# Designing a minibinder against an IPExxxVDY family protein

The target was an IPExxxVDY family protein: MITEIEQETLDIDWFFTDGKYIGFMASGGGKLPNSVAESKEEHQVLVNYFRNLPEVSDVLVNLELDSLLIKTFGSGADERYLENYISMTKKGLYSYDKTVLSNFLDPHYHLVAIPKEPLKLENLPQDILDIISKTRFLNHIENFLEINILEIN

The starting binder was: NSELEIVVQKYLKRFKKRIEYLEKVDLDEYTDETYSRRIINKGMMLIRGLKDKKIYKKQSIEFLESLLKYEKVKEYAEEKLKEVKELN

Structure prediction before any mutation:
Amino acid sequence: MITEIEQETLDIDWFFTDGKYIGFMASGGGKLPNSVAESKEEHQVLVNYFRNLPEVSDVLVNLELDSLLIKTFGSGADERYLENYISMTKKGLYSYDKTVLSNFLDPHYHLVAIPKEPLKLENLPQDILDIISKTRFLNHIENFLEINILEIN
Amino acid sequence: NSELEIVVQKYLKRFKKRIEYLEKVDLDEYTDETYSRRIINKGMMLIRGLKDKKIYKKQSIEFLESLLKYEKVKEYAEEKLKEVKELN
């Protein structure tokens, strides 16, 4: 189990699906969905899998990102902020970051980048598909610039 | 403004504690690097949000220097220090 101390202290990579596509989240010291936190072993399997995917997709950075970051953090995106999100998005993952860093329980994540050639859930190895399917967003991520993780089972 | 500076310093103190915790835990090298760089980059982004170049330089140096004692982040913090010290 990933403890709440670990969740609050770390900026954890975690993954979810909407049933068709895959999302990457940087937790920013926020509370994880229970399906993510309940097994360190399964979490590490997903991290290792997605971390090792080839970077093959073009990337579209969220056009609203700069205005959101200025409003939230006082400054827009720079190359170093984007680096990890662009890398994961080139692997076919929609990438998100926690919006309110000061509030452990705040459930809002904002879209950072979209893959032009998204990885599909149906194309994952069965063991990866079985794990990530436990962390399911109940709507279609392509329709949202923001994810409320309370809508993730 | 002085209220915003207080809030930023509160976050930086919390981020330093996160780096201190990372020094104690046994994570793989890639995970240590990724998490520590992301924490530092977000800290510097918060300081930049104060929208004052002199404050950015001063507070970024103070923040980064406070991290030099942590072996996992020392090399990255030194790199960022060199960059920041060359501003203006």

All structures and binding effects here were computed rather than measured, so experiments might disagree.

## Helix 1

The first variant was L4K+V7E, in helix 1 of a starting binder that could not be placed reliably on the target. It outperformed the start in predicted binding and became the best design so far. Neither Lys4 nor Glu7 held a steady contact with the target, so contacts did not explain the gain.

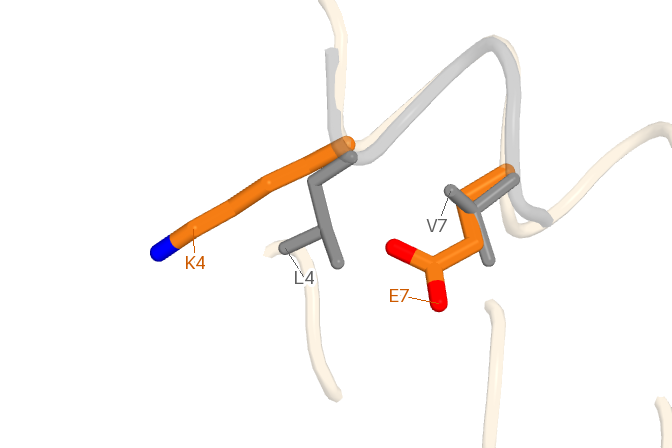
L4K+V7E, with old side chains in gray and new ones in orange; target residues, blue in other close-ups, are too distant to appear. Only one of the repeated predictions is pictured each time, with dashes for its possible hydrogen bonds; the text follows the consensus of the predictions, so the two can differ.

R18V replaced an arginine that rested against target Thr9. The predicted verdict was impaired binding. Val18 still touched Thr9, but binder Tyr11 lost its hydrogen bond to target Ser102. Valine branches close to the backbone and suits helices poorly, which may have unsettled this segment.

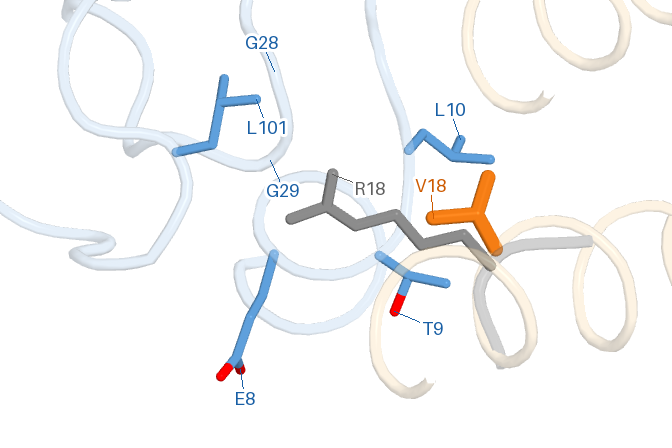
R18V beside target Thr9, Leu10 and Gly28.

## Helix 2 and its neighbors

M45W enlarged a methionine that lay against target Phe73 and Tyr81 and hydrogen-bonded through its backbone to Ser75. The modelled grip loosened. Trp45 kept those contacts and added target Leu69 and Gly76, but binder Arg38 lost its packing against target Asp11 and Ala26. The bulky ring perhaps gained local contact at the expense of the helix's overall fit.

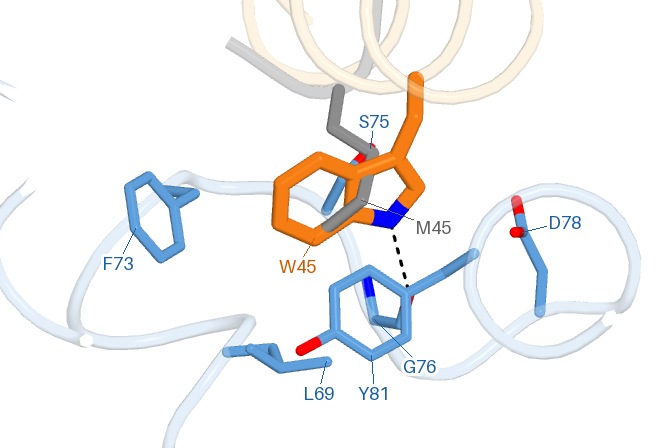
M45W among target Leu69, Phe73, Ser75 and Tyr81.

K42H changed a lysine that formed salt bridges with target Asp11 and Asp97 and leaned on Phe73 and Leu101. The variant was predicted to underperform the best design so far. It had no reliable bound arrangement, plausibly because histidine, shorter and mostly neutral, could not satisfy the aspartates.

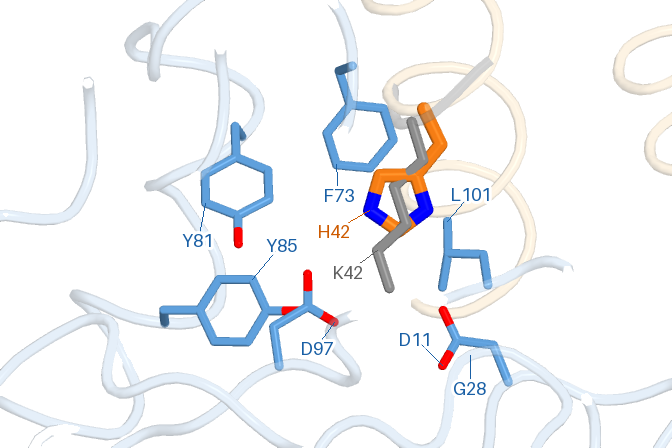
K42H near target Asp11, Phe73 and Asp97.

Back on helix 1, Y11Q+R18M altered the tyrosine hydrogen-bonded to target Ser102 and the arginine against Thr9. The computed verdict was essentially no change, and the pair was not kept. Gln11 and Met18 touched the same partners, though without that hydrogen bond. Position 18 apparently did not require a positive charge.

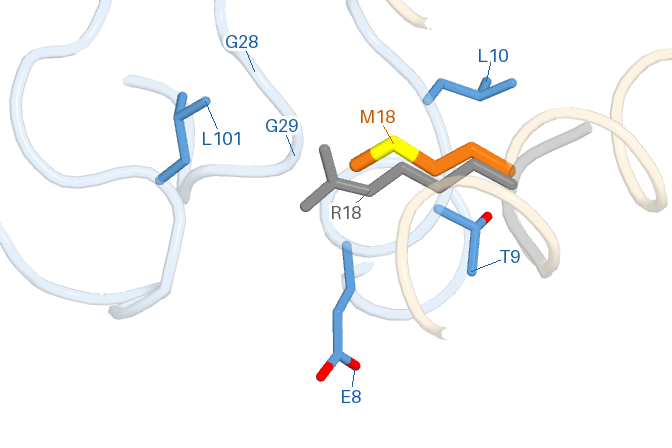
R18M beside target Thr9, Gly28 and Gly29.

K42N again replaced the lysine bridging target Asp11 and Asp97. The predicted grip loosened sharply. Once more the binder could not be positioned with confidence, suggesting that a short, neutral amide was no substitute for a long, positive side chain.

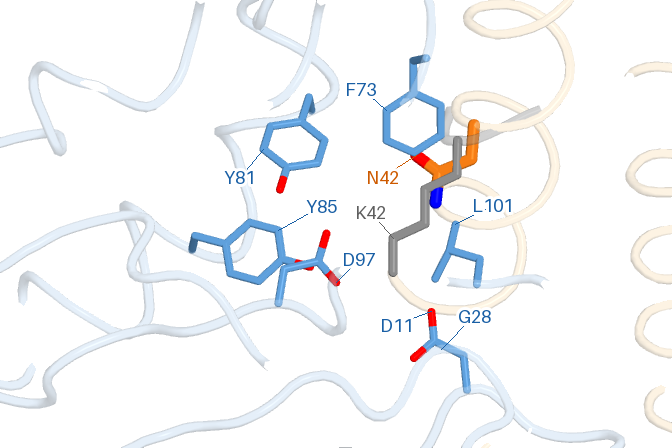
K42N near target Asp11, Asp97 and Leu101.

Y35L removed a ring that covered target Leu10, Asp11 and Ile12, along with a hydrogen bond to the Asp13 backbone. Predicted binding fell below that of the best design so far. Leu35 only grazed Asp11, and binder Tyr21 and Leu22 lost packing too. Leucine probably lacked both the breadth and the hydroxyl needed along this stretch.

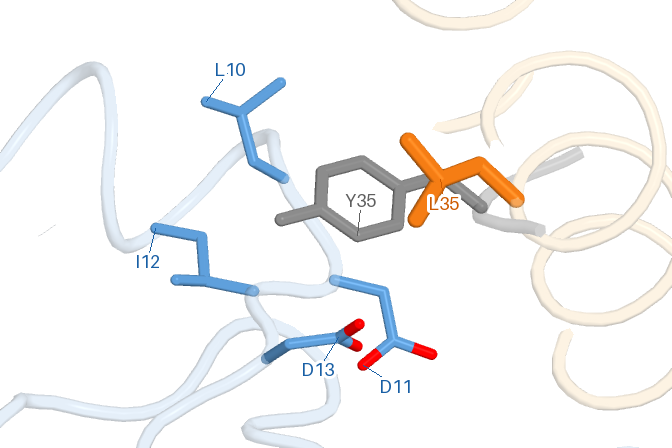
Y35L against target Leu10, Asp11, Ile12 and Asp13.

R48Q neutralized an arginine that paired with target Asp78, touched Ser75 and hydrogen-bonded to the Gly76 backbone. The prediction was weaker binding. Gln48 left that loop for a hydrogen bond with target Arg80, which lost its salt bridges to binder Glu79 and Glu83. The new bond seemingly could not repay the lost charge pairs.

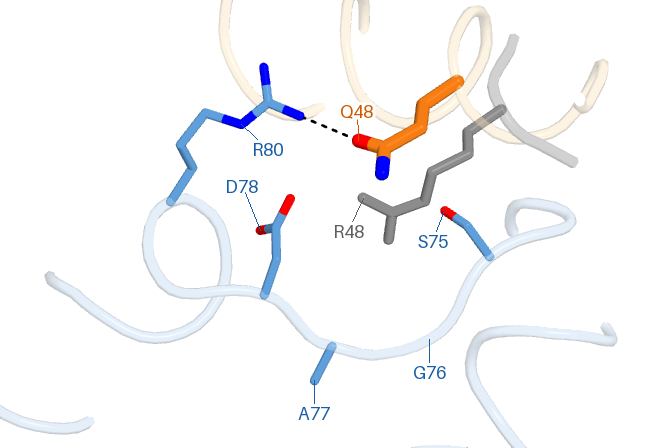
R48Q near target Ser75, Gly76, Asp78 and Arg80.

N41H exchanged an asparagine hydrogen-bonded to the backbone of target Arg80. The modelled grip neither tightened nor loosened appreciably, so Asn41 stayed. His41 hydrogen-bonded to target Asp78 and lay against Arg80 and Tyr81, apparently an even trade.

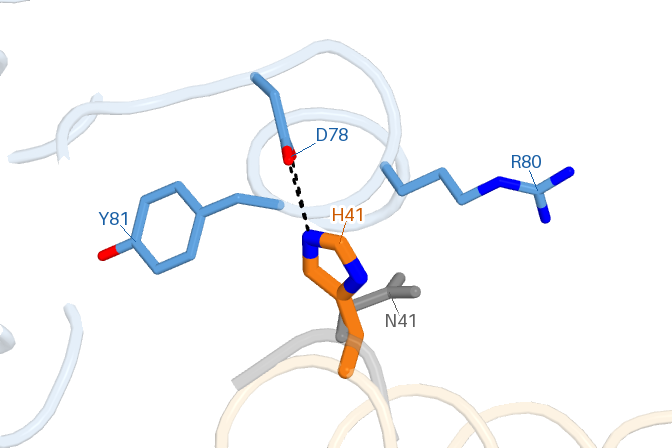
N41H with target Asp78, Arg80 and Tyr81.

T34I+L46F changed a threonine that skimmed target Asp13 and Asn84 and a leucine that touched Phe73. The variant beat the best design so far in predicted binding, and both mutations were carried forward. Ile34 settled against Asn84, Phe46 spanned target Phe73 and Leu101, and binder Thr31 gained a hydrogen bond to target Arg51. Fuller packing was a likely reason, though neither mutation was tested alone.

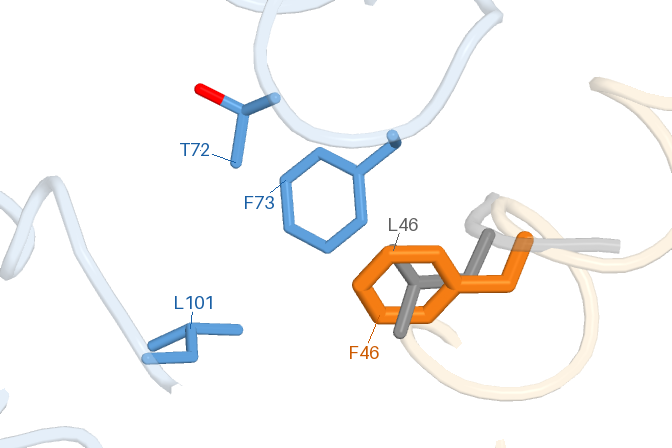
L46F beside target Thr72, Phe73 and Leu101.

## Around target Arg51 and Arg80

T31D+R37Q replaced the threonine bonded to target Arg51 and an arginine lying near the like charge of target Arg80. The computed verdict was impairment. Asp31 formed a salt bridge with Arg51, while Gln37 made no lasting contact. Both changes looked electrostatically sensible, so the contacts left this result unexplained.

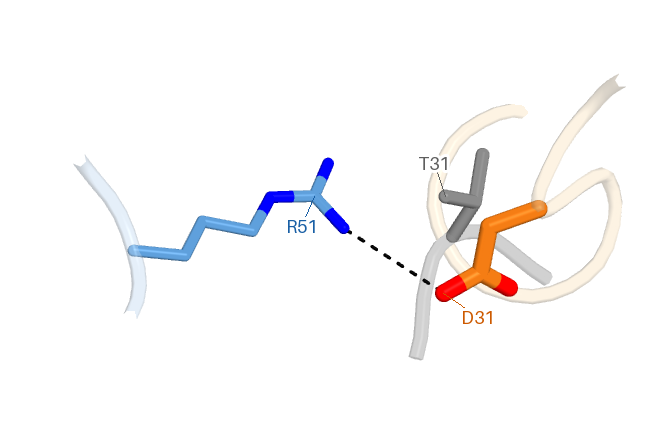
T31D facing target Arg51.

K80R, in helix 4, changed a binder lysine that also sat near target Arg80. The predicted grip tightened greatly, and the mutation was kept. Binder Arg80 packed against target Arg80 despite their shared charge, as the flat ends of arginines can do by stacking. Binder Arg37 also gained a salt bridge to target Glu83, and binder Met45 reached target Leu69, so the benefit may have spread across the interface.

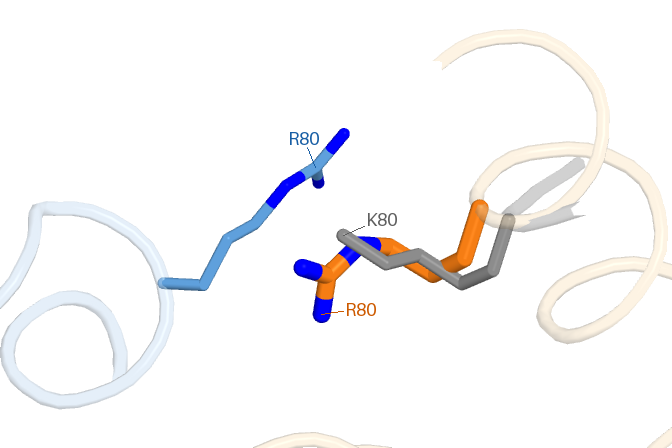
The binder's K80R beside the target's Arg80.

N41L replaced the asparagine that now both touched target Arg80 and bonded to its backbone. The variant trailed the best design so far in modelled binding. Leu41 kept the packing without the hydrogen bond, and the new contacts with target Glu83 and Leu69 disappeared. Since histidine had been tolerated, this position probably needed a side chain able to hydrogen-bond.

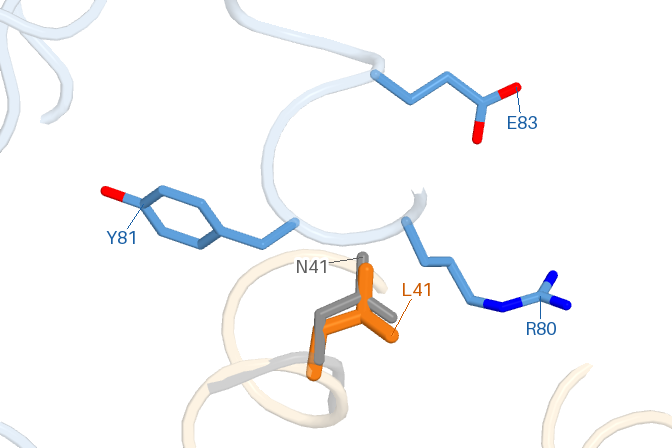
N41L near target Arg80, Tyr81 and Glu83.

## Helices 1 and 4

R18N+E79D shortened an arginine contacting target Thr9 and the Gly28 backbone, and a glutamate paired with target Arg80. Predicted binding was about unchanged, and neither mutation was retained. Asn18 still touched Thr9 and Asp79 preserved the salt bridge, which may have sufficed.

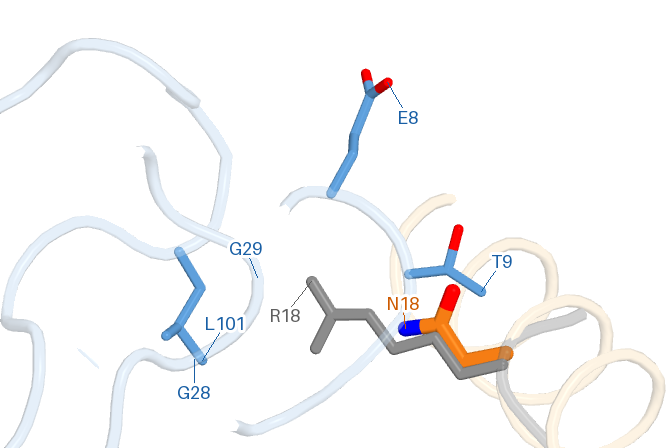
R18N beside target Thr9, Gly28 and Gly29.

R14V removed an arginine that only brushed target Leu101 and Ser102. The computed grip stayed much the same, and Arg14 remained. Val14 made no persistent contact, but there was probably little to lose.

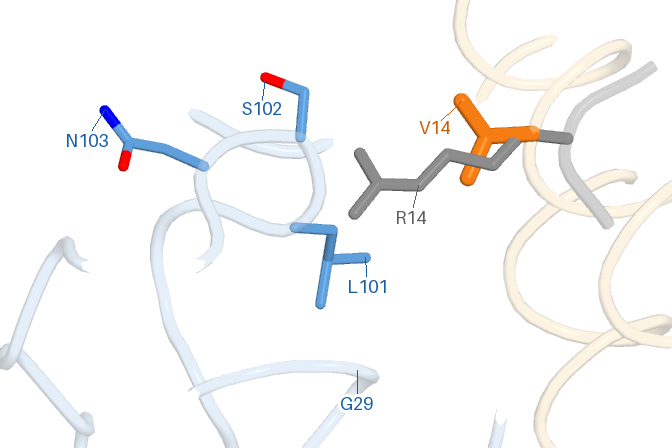
R14V near target Leu101, Ser102 and Asn103.

## Helix 2 over target Asp11 and Phe73

R38N+Y76W changed an arginine that formed salt bridges with target Asp11 and Asp13, touched Ala26 and hydrogen-bonded to Asn84, together with a helix 4 tyrosine that grazed target Arg80 and Glu83. The variant was predicted to fall far short of the best design so far. Asn38 scarcely reached Asp11 and Asn84, Trp76 held no steady contact, and binder Thr31 and Ile34 lost their partners. Losing the arginine's network was the likelier cause, although the two mutations were not separated.

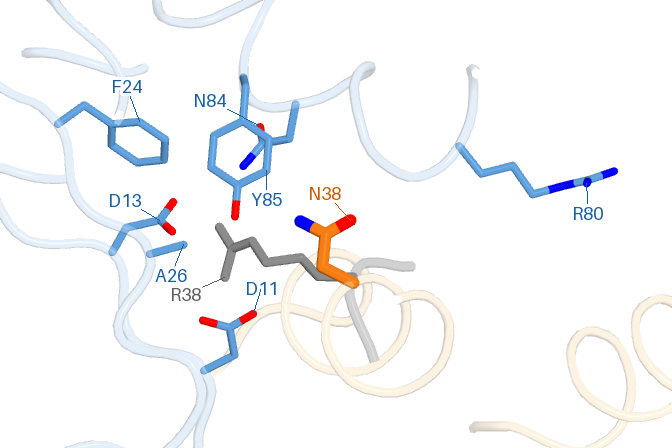
R38N among target Asp11, Asp13, Ala26 and Asn84.

K42V+M45F replaced the lysine paired with target Asp11 and Asp97 and the methionine nestled among Leu69, Phe73 and Tyr81. The predicted verdict was severe impairment. No dependable binding position emerged, as with the other Lys42 substitutions, though a bulky ring at position 45 may have contributed.

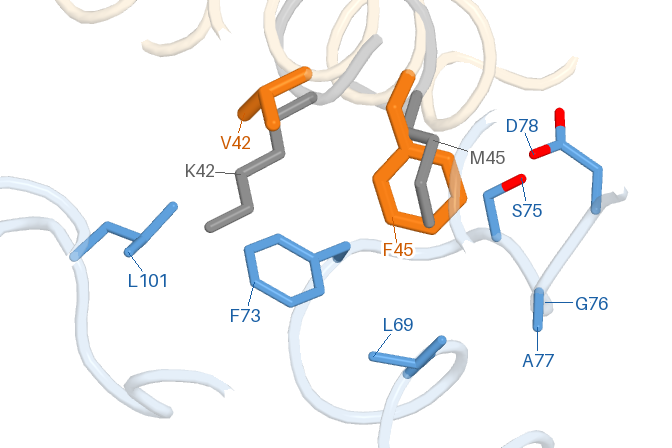
K42V+M45F near target Leu69, Phe73 and Leu101.

## The interface as a whole

The best design overall carried L4K+V7E+T34I+L46F+K80R. It was predicted to bind far better than the start, with a confidently modelled interface.

Its sequence was: NSEKEIEVQKYLKRFKKRIEYLEKVDLDEYTDEIYSRRIINKGMMFIRGLKDKKIYKKQSIEFLESLLKYEKVKEYAEERLKEVKELN

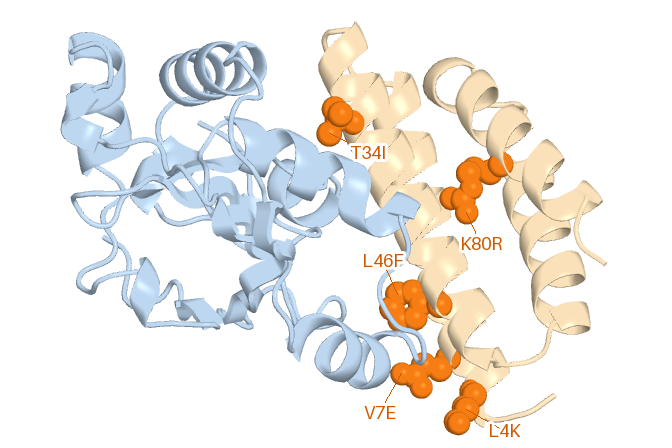
The final complex, with the target pale blue, the binder pale orange and the side chains changed from the start as orange spheres.

The predictions favored an interface carried by binder helix 2. Long, positive side chains met the target's aspartates: Arg38 at Asp11 and Asp13, Lys42 at Asp11 and Asp97, and Arg48 at Asp78. Around them, the binder did best with a broad tyrosine at 35, a hydrogen-bonding residue at 41 and a flexible methionine at 45, with hydrophobic Ile34 and Phe46 favored as a pair. On helix 4, arginine was preferred to lysine at 80, beside acidic residues at 79 and 83 that paired with target Arg80.

Helix 1 appeared more tolerant, apart from valine at 18. The predictions argued against removing the binder's positive charge at 42, 48 and probably 38, placing leucine at 35 or 41, enlarging 45 to tryptophan, or combining Asp31 with Gln37.